The binder, an antibody Fv, covered a largely acidic surface on a metal-binding protein from Halobacteriales, made up of loops and neighbouring helices.

Target: MQKTELLHLHSLFAELKRHLEREDAIDGPLEPYESMAVRPAHAHRSKDRHREATIELASTIADELAKNSKYADDGQVSTAAADG

Starting design: VH: QVQLVQSGAEVKKPGASVKVSCKASGYTFTKYAIHWVRQAPGQGLEWMGWIKTKRGGTNYAQKFQGRVTMTRDTSISTAYMELSRLRSDDTAVYYCARTNYGYDSDGDNPKGYWGQGTLVTVSS VL: DIQMTQSPSSLSASVGDRVTITCRASQSIYYFLNWYQQKPGKAPKLLIYAADNLASGVPSRFSGSGSGTDFTLTISSLQPEDFATYYCQQNKRTPYTFGQGTKVEIK

Folding the sequences together gives this model.
Amino acid sequence: MQKTELLHLHSLFAELKRHLEREDAIDGPLEPYESMAVRPAHAHRSKDRHREATIELASTIADELAKNSKYADDGQVSTAAADG
Amino acid sequence: QVQLVQSGAEVKKPGASVKVSCKASGYTFTKYAIHWVRQAPGQGLEWMGWIKTKRGGTNYAQKFQGRVTMTRDTSISTAYMELSRLRSDDTAVYYCARTNYGYDSDGDNPKGYWGQGTLVTVSS
Amino acid sequence: DIQMTQSPSSLSASVGDRVTITCRASQSIYYFLNWYQQKPGKAPKLLIYAADNLASGVPSRFSGSGSGTDFTLTISSLQPEDFATYYCQQNKRTPYTFGQGTKVEIK
Repeated sequence: MQKTELLHLHSLFAELKRHLEREDAIDGPLEPYESMAVRPAHAHRSKDRHREATIELASTIADELAKNSKYADDGQVSTAAADG
Repeated sequence: QVQLVQSGAEVKKPGASVKVSCKASGYTFTKYAIHWVRQAPGQGLEWMGWIKTKRGGTNYAQKFQGRVTMTRDTSISTAYMELSRLRSDDTAVYYCARTNYGYDSDGDNPKGYWGQGTLVTVSS
Repeated sequence: DIQMTQSPSSLSASVGDRVTITCRASQSIYYFLNWYQQKPGKAPKLLIYAADNLASGVPSRFSGSGSGTDFTLTISSLQPEDFATYYCQQNKRTPYTFGQGTKVEIK
């Protein structure tokens, strides 16, 4: 994946995160993503930093939607554990 | 100005419980999580767990699972850590610490946000 | 659990010395590494977050480097106020374990 494509993907997930936070659909802060301190606007950060941040963000959003959102059935814990 | 002010020192006997409070100010309490870290005399730092303050979700280190309970009262911006069935090796300073980032954070440079610590002494 | 091993456990140095402290993780933690400074009777002070980012208000003589399993804290010119104990901490996976600490003493 080219760095510019990765930055667009990172931006997409970051916007989704903000939307879900404002709608109270997820329970923040989203660790470990928040602590990486890498945001889509940090174009000077390496491709590896952005790739790892994007993966962690996507994975954490999925986990939070499964367990702490109004999309989860009756507060039942459902893990969508990703391989790797 | 972010501040975390902890409850005062406590002396307990083995088998008792202790509940340490951590009152937050200077930020929106429900946007950030609180970690608890302890330090036995002359020893290093030991992470105990965290609590997400909005919905009360917790994560405990396995070592403390079954003995620790972390709670919060959002009406007074206060987090609590309760440790039960105390032993002498639970003698330590207990710290609360806020996460560097919360909801809708821009990734600004953090300062680190720690309480002053609470000494808990467990002795017969 | 991810083990964090600091080296050395202690060191003696003079004002003006370059000081290097290392931290090794038992598995890859990418960039999820913090450095703290602690003085007796005080809470830990954040120095470095995400391996190489300087925390607000921390002097530029402090720097962090590394990724994966091997990390370094460097103090380019040691000052009297830098005599303290230093801890690394990983925050990749819970429990967010600390290294055992490195005590920096005056020679």

All structures and outcomes were computed predictions, not assay results. Binder residues are marked HC (heavy chain) or LC (light chain), and unmarked residues are the target's. Numbering is sequential along each chain.

## Variant 1

HC Arg55→Lys changed a CDR-H2 residue that hydrogen-bonded to the Asp24 backbone and lay against Asp27. Carrying it, the binder was predicted to attach about as firmly, and the starting sequence remained the working design. Lysine kept both contacts, which probably explains the tie.

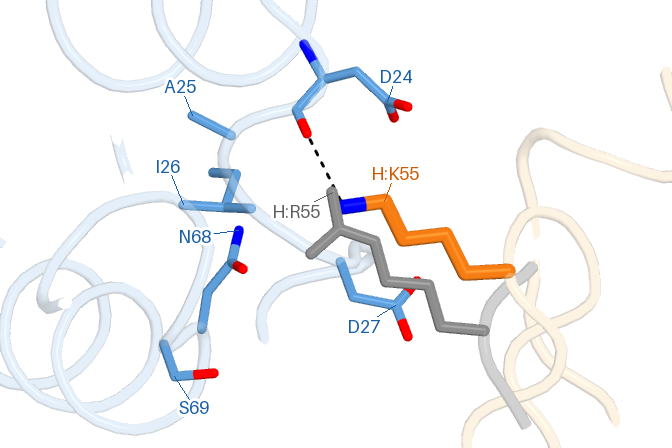
HC Arg55→Lys near Asp24 and Asp27, with the old side chain gray, the new one orange and target residues blue. Here and below, any dashes link polar atoms that lie close in one sampled model; only those that persist from model to model count as bonds in the text.

## Variant 2

HC Tyr103→Ile, LC Tyr31→Phe and LC Asn91→Leu came together. HC Tyr103 (CDR-H3) had touched Glu21 and hydrogen-bonded along the Ile26–Pro29 loop, LC Tyr31 (CDR-L1) had met Arg49 and Glu52, and LC Asn91 (CDR-L3) had hydrogen-bonded to Ser35. Predicted affinity came out ahead, making this the working design.

HC Ile103 touched Glu21 and Gly28, LC Phe31 lay on Met36, Val38 and Arg49, and LC Leu91 grazed Pro32. Nonpolar contact may have outweighed the lost hydrogen bonds, though no single substitution could be credited here.

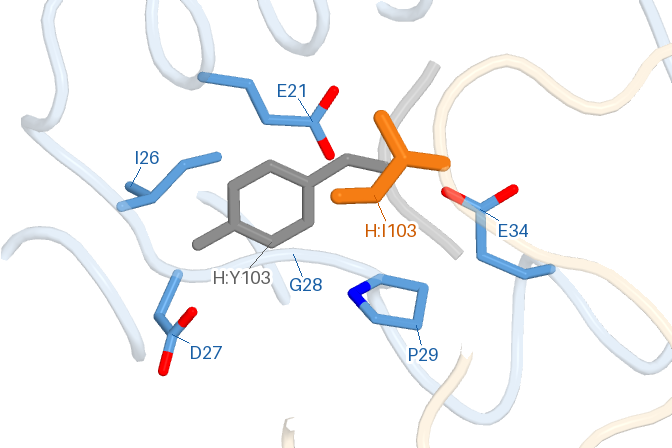
HC Tyr103→Ile near Glu21 and Ile26–Pro29.

## Variant 3

HC Lys52→Leu was paired with LC Tyr49→Gln. The CDR-H2 lysine had hydrogen-bonded to the Asp27 and Pro29 backbone, and the framework tyrosine had rested on Ala37. With these, predicted affinity fell sharply, and the pair was dropped. No reliable complex emerged. Leucine's inability to donate side-chain hydrogen bonds or the loss of the ring could have been responsible.

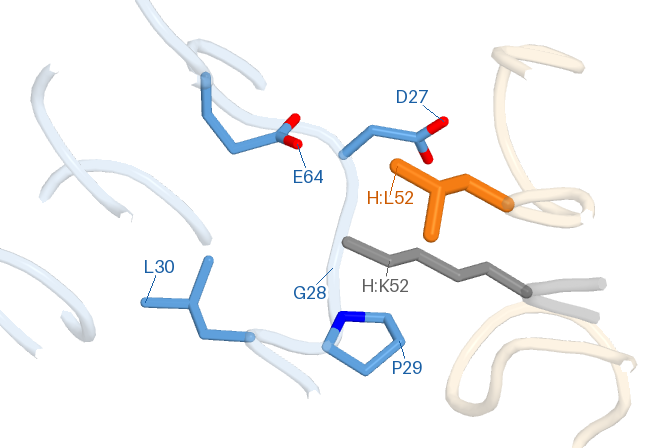
HC Lys52→Leu near Asp27–Leu30 and Glu64.

## Variant 4

HC Tyr101→Trp and LC Phe32→Trp enlarged a CDR-H3 ring lying on Glu34 and Ala37 and a CDR-L1 ring lying on Pro32, Met36 and Glu56. The modelled interaction suffered badly, and neither was kept. The binder could not be placed with confidence; perhaps one or both sites lacked room for tryptophan.

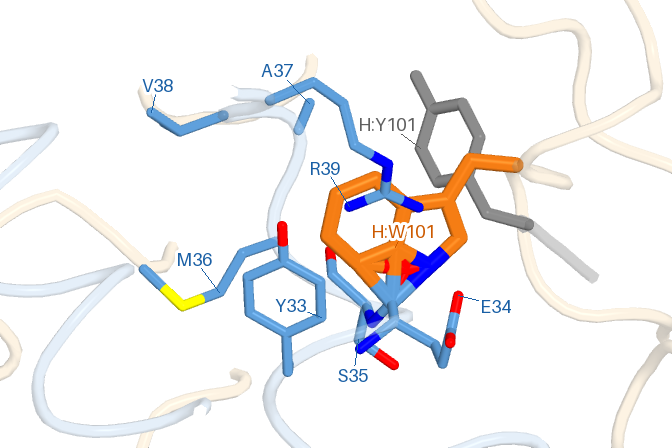
HC Tyr101→Trp near Glu34–Arg39.

## Variant 5

LC Asn53→Ile altered a CDR-L2 residue skimming Arg45 and Arg49, while LC Leu91→Asn reverted one grazing Pro32. The pair appeared to compromise predicted binding and was discarded. LC Ile53 met Arg45, but LC Asn91 did not regain its Ser35 hydrogen bond, and LC Lys92 lost its Glu56 salt bridge. An unsatisfied amide may have contributed.

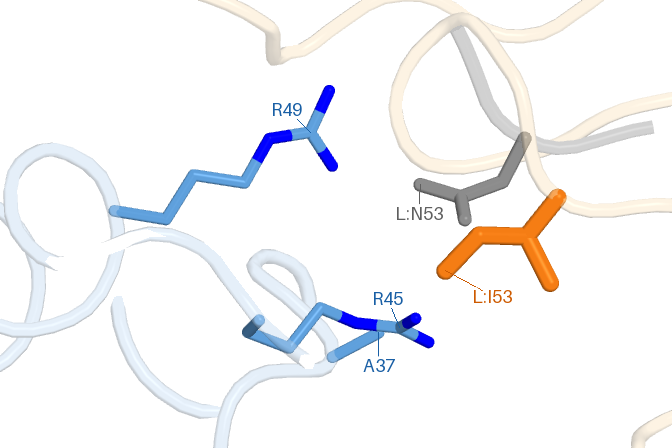
LC Asn53→Ile near Ala37, Arg45 and Arg49.

## Variant 6

HC Tyr32→Trp changed a CDR-H1 residue that only brushed Pro29. The computed verdict was strongly detrimental, and tyrosine stayed. Tryptophan made no better contact, while HC Lys52 and HC Ile103 both left Gly28, suggesting that its bulk disturbed the surrounding loops.

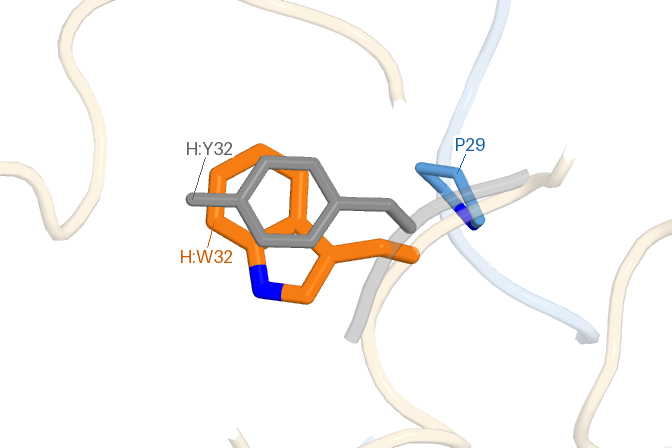
HC Tyr32→Trp near Pro29.

## Variant 7

This combined HC Thr99→Ile, LC Phe31→Gly and LC Ala51→Leu. The threonine (CDR-H3) and alanine (CDR-L2) had slight contact with Glu31 and Arg49 respectively, while the phenylalanine covered Met36, Val38 and Arg49. Carrying all three, the binder was expected to attach less firmly, so they were set aside.

The binder shifted. LC Leu51 met Arg49, but HC Ile99 had no lasting contact and LC Gly31 only grazed Arg49. Removing the ring was a plausible cause.

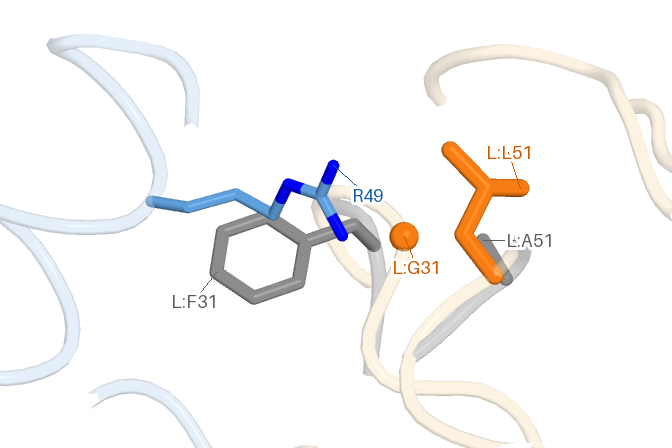
LC Phe31→Gly and LC Ala51→Leu near Arg49, with the old binder overlaid on the new pose.

## Variant 8

LC Phe31→Tyr returned a hydroxyl to the ring over Met36, Val38 and Arg49. Predicted affinity came out behind the working design's, and phenylalanine stayed. Tyrosine kept those contacts, reached Glu52 and hydrogen-bonded to the Arg49 backbone. The contacts did not explain the loss, though taking a hydroxyl out of water may have cost more than the bond repaid.

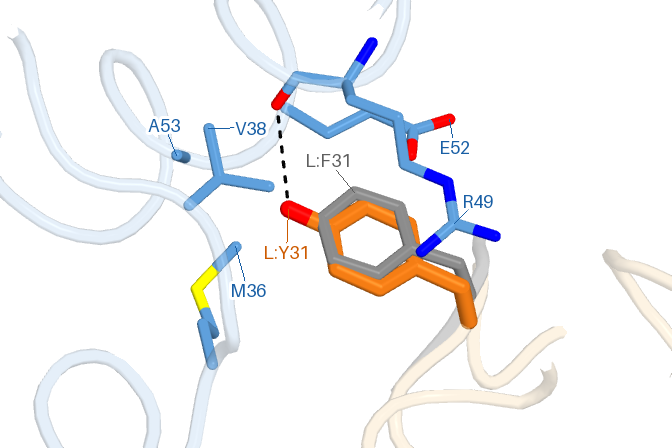
LC Phe31→Tyr near Met36, Val38, Arg49 and Glu52.

## Variant 9

LC Ala51→Phe and LC Leu91→Ile replaced residues in light contact with Arg49 and Pro32 respectively. With them, modelled affinity fell, and neither was retained. LC Phe51 lay on Arg49, and LC Ile91 brushed Pro32 and Ser35. However, LC Phe31 left Val38, LC Ala50 lost its backbone hydrogen bond to Arg49, and LC Asp52 lost its Arg45 salt bridge, possibly through crowding.

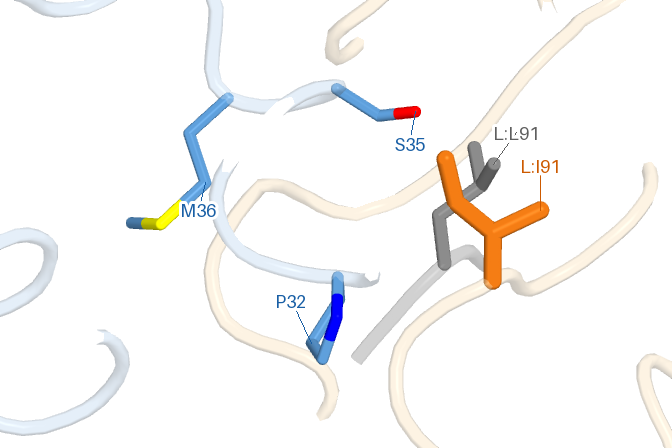
LC Leu91→Ile near Pro32, Ser35 and Met36.

## Variant 10

LC Phe32→Met replaced the ring against Pro32, Met36 and Glu56. The predicted interaction benefited greatly, and this became the working design. Methionine lay along Pro32, Ser35 and Met36, while LC Tyr30 took up contact with Glu56. A flexible nonpolar chain probably fitted this helix face better than a rigid ring.

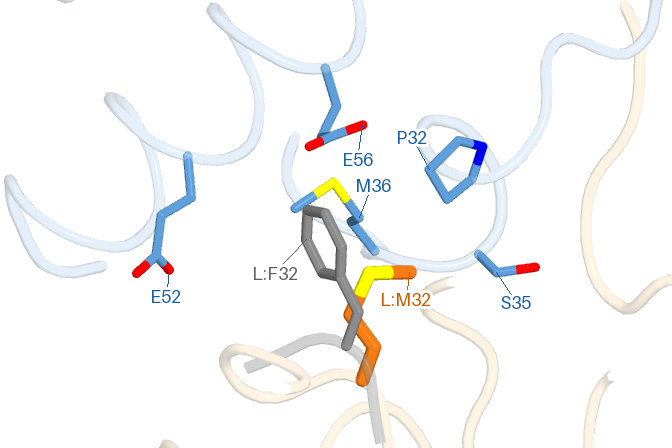
LC Phe32→Met near Pro32, Ser35, Met36 and Glu56.

## Variant 11

HC Arg55→His accompanied LC Tyr96→Leu. The arginine had touched Ile26 and Asp27 and held Asp24 by a salt bridge and backbone hydrogen bond; the CDR-L3 tyrosine had skimmed Glu31. The pair appeared neutral in the prediction and was not adopted. Histidine merely touched Asp24 and Asp27, and leucine had no stable contact. New hydrogen bonds from HC Gly57 to Asp27 and LC Asn53 to Arg45 may have compensated.

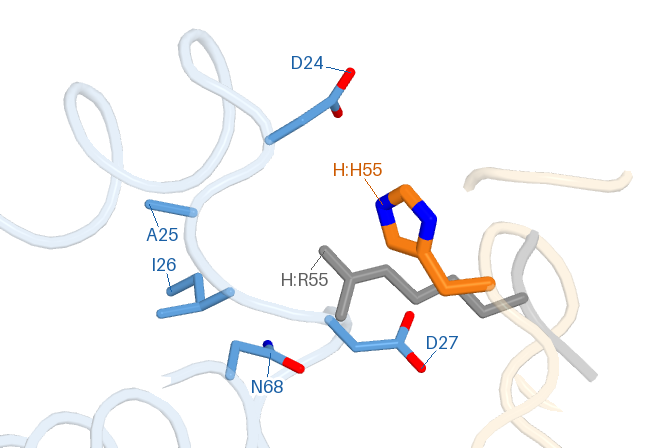
HC Arg55→His near Asp24–Asp27.

## Variant 12

HC Tyr32→Asp, LC Ala51→Leu and LC Leu91→Lys changed residues with marginal contacts to Pro29, Arg49 and Pro32/Ser35 respectively. The computed verdict was detrimental, and the working design stood. Of the three, only lysine gained real contact, with Ser35. HC Tyr101 left Glu34 and Ala37, and like charges approached (HC Lys52 with Lys67, HC Asp104 with Glu34), which probably hurt.

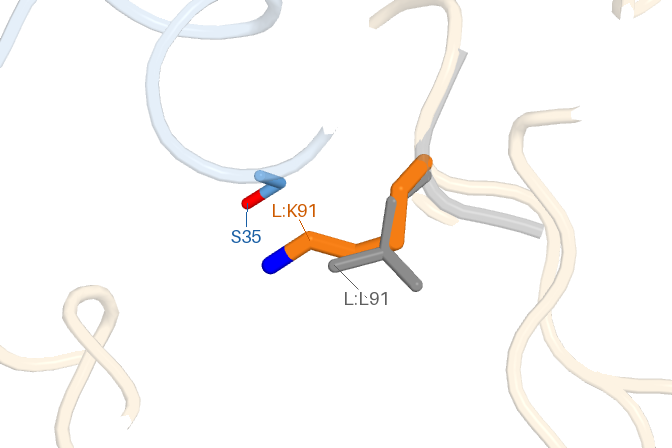
LC Leu91→Lys near Ser35.

## Variant 13

LC Lys92→Val replaced the CDR-L3 residue salt-bridged to Glu56. Carrying it, the binder was predicted to attach with similar firmness, and lysine was left in place. Valine brushed Pro32, and LC Tyr30 gained a hydrogen bond to Glu56, so the salt bridge seemed replaceable.

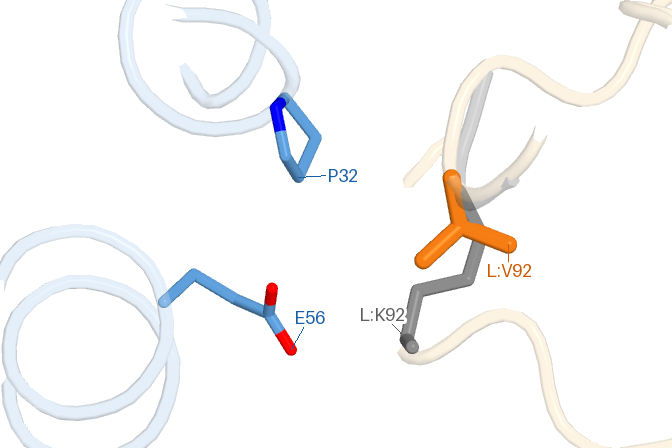
LC Lys92→Val near Pro32 and Glu56.

## Variant 14

HC Ile103→Leu changed the residue on Glu21 and Gly28, and LC Phe31→Gln the ring now spanning Met36, Val38, Arg49 and Glu52. Predicted affinity came out behind, and both were dropped. Leucine added Pro29, but glutamine held only Arg49, with a hydrogen bond, and LC Ala50 and LC Asp52 lost their bonds to Arg49 and Arg45 respectively. Uncovering the nonpolar patch seemed the likelier cause.

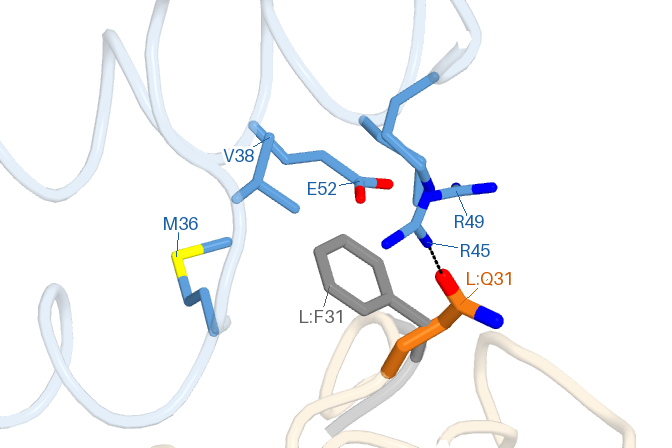
LC Phe31→Gln near Met36, Val38 and Arg49.

## Variant 15

LC Phe31→Tyr was tried with LC Met32 now present, replacing the ring on Met36, Val38, Arg49 and Glu52. With it, computed affinity fell, and phenylalanine remained. Tyrosine hydrogen-bonded to the Met36 backbone but left Val38 and Glu52. In both backgrounds, a new hydrogen bond apparently failed to repay the hydroxyl's cost.

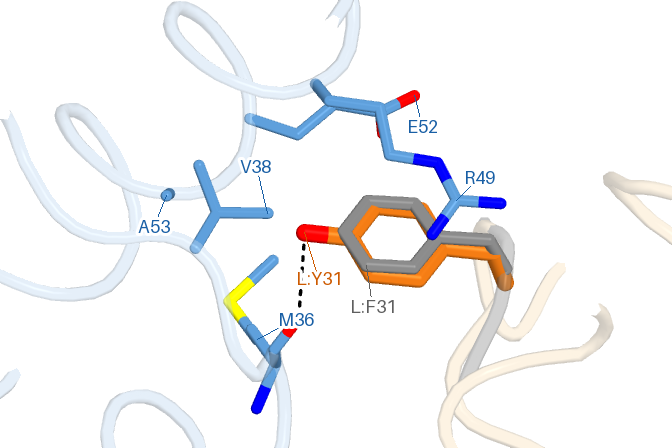
LC Phe31→Tyr near Met36, Val38, Arg49 and Glu52.

## Variant 16

This combined HC Tyr32→Trp, LC Phe31→Met and LC Asn53→Arg. The tyrosine had grazed Pro29, the phenylalanine had spanned Met36, Val38, Arg49 and Glu52, and the asparagine had skimmed Arg45 and Arg49. The modelled interaction suffered heavily, and none was carried forward.

Methionine kept only Met36 and Arg49, and arginine hydrogen-bonded to the Ala37 backbone but sat near the like-charged Arg45. Tryptophan, still just brushing Pro29, had been damaging alone and may account for much of the loss.

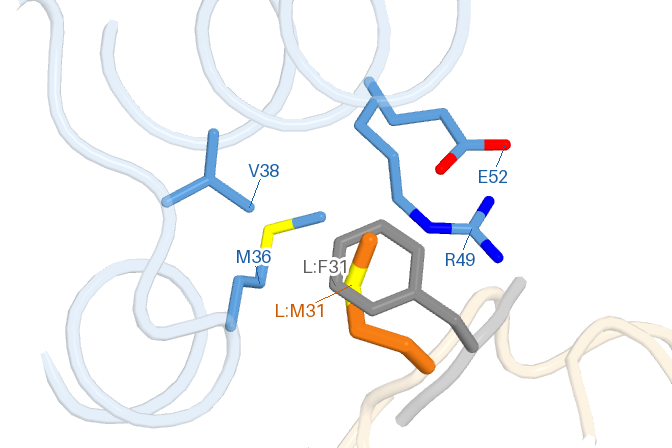
LC Phe31→Met near Met36, Val38, Arg49 and Glu52.

## Variant 17

HC Ala33→Ile changed a CDR-H1 residue resting on Pro29, and LC Lys92→Phe replaced a salt-bridge partner of Glu56. Together they appeared to boost predicted binding, giving a new working design. Isoleucine stayed on Pro29 and phenylalanine covered Pro32 and Glu56, while LC Tyr30 hydrogen-bonded and LC Arg93 salt-bridged to Glu56. More nonpolar surface against the prolines probably helped, though neither substitution was tested alone.

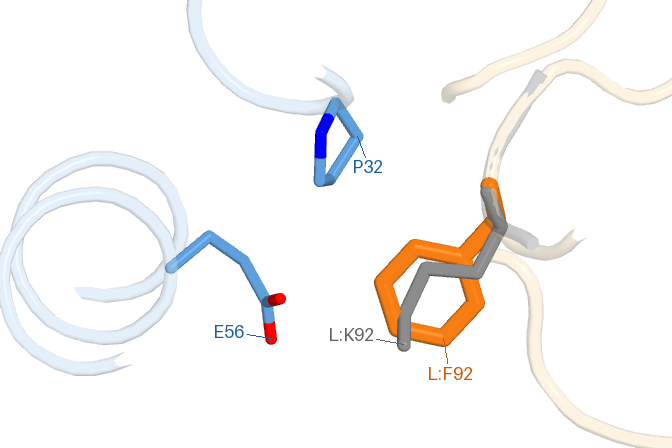
LC Lys92→Phe near Pro32 and Glu56.

## Variant 18

HC Gly102→Ser added a side chain where CDR-H3 passed lightly over Pro29 and Glu34. The predicted verdict was detrimental, and glycine stayed. Serine grazed only Glu34, and HC Ile33 gained Glu31. These changes explained little; the loop may have relied on glycine's backbone freedom.

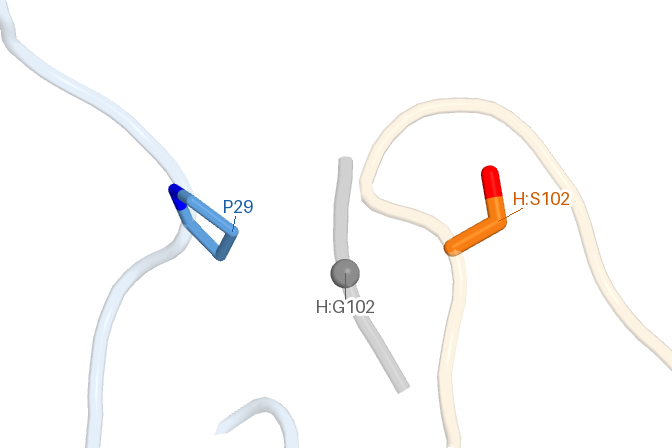
HC Gly102→Ser near Pro29.

## The final design

Variant 17 was the best overall, with a confidently modelled interface and far better predicted binding than the start. It carried HC Ala33→Ile and Tyr103→Ile, plus LC Tyr31→Phe, Phe32→Met, Asn91→Leu and Lys92→Phe.

Final design: VH: QVQLVQSGAEVKKPGASVKVSCKASGYTFTKYIIHWVRQAPGQGLEWMGWIKTKRGGTNYAQKFQGRVTMTRDTSISTAYMELSRLRSDDTAVYYCARTNYGIDSDGDNPKGYWGQGTLVTVSS VL: DIQMTQSPSSLSASVGDRVTITCRASQSIYFMLNWYQQKPGKAPKLLIYAADNLASGVPSRFSGSGSGTDFTLTISSLQPEDFATYYCQQLFRTPYTFGQGTKVEIK

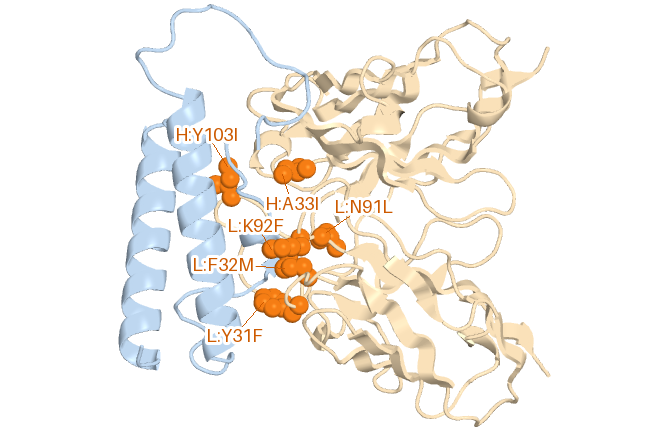
The whole final complex, with the target pale blue, the binder pale orange and side chains that differ from the start as orange spheres.

## What the target wanted

Despite the target's acidity, the predictions favored nonpolar side chains over its prolines and the Met36–Val38 patch. The clearest preferences were flexible methionine at LC 32 and phenylalanine rather than tyrosine at LC 31. HC Ile33 and HC Ile103 on Pro29 and LC Phe92 on Pro32 fitted the pattern, but were favored only in combinations, as was LC Leu91.

Charge complementarity completed the modelled interface: HC Lys52 held the Asp27 and Pro29 backbone and Glu64, HC Lys54 and HC Arg55 met Asp24, LC Arg93 met Glu56, and LC Asp52 paired with Arg45 and Arg49. HC Tyr101 and LC Tyr49 covered Ala37, while HC 55 tolerated change.

The predictions argued against tryptophan at HC 32 and serine at HC 102. Less directly, they disfavored replacing HC Lys52 with leucine, enlarging LC Ala51, putting tryptophan at HC 101 or LC 32, and placing positive charge beside Arg45.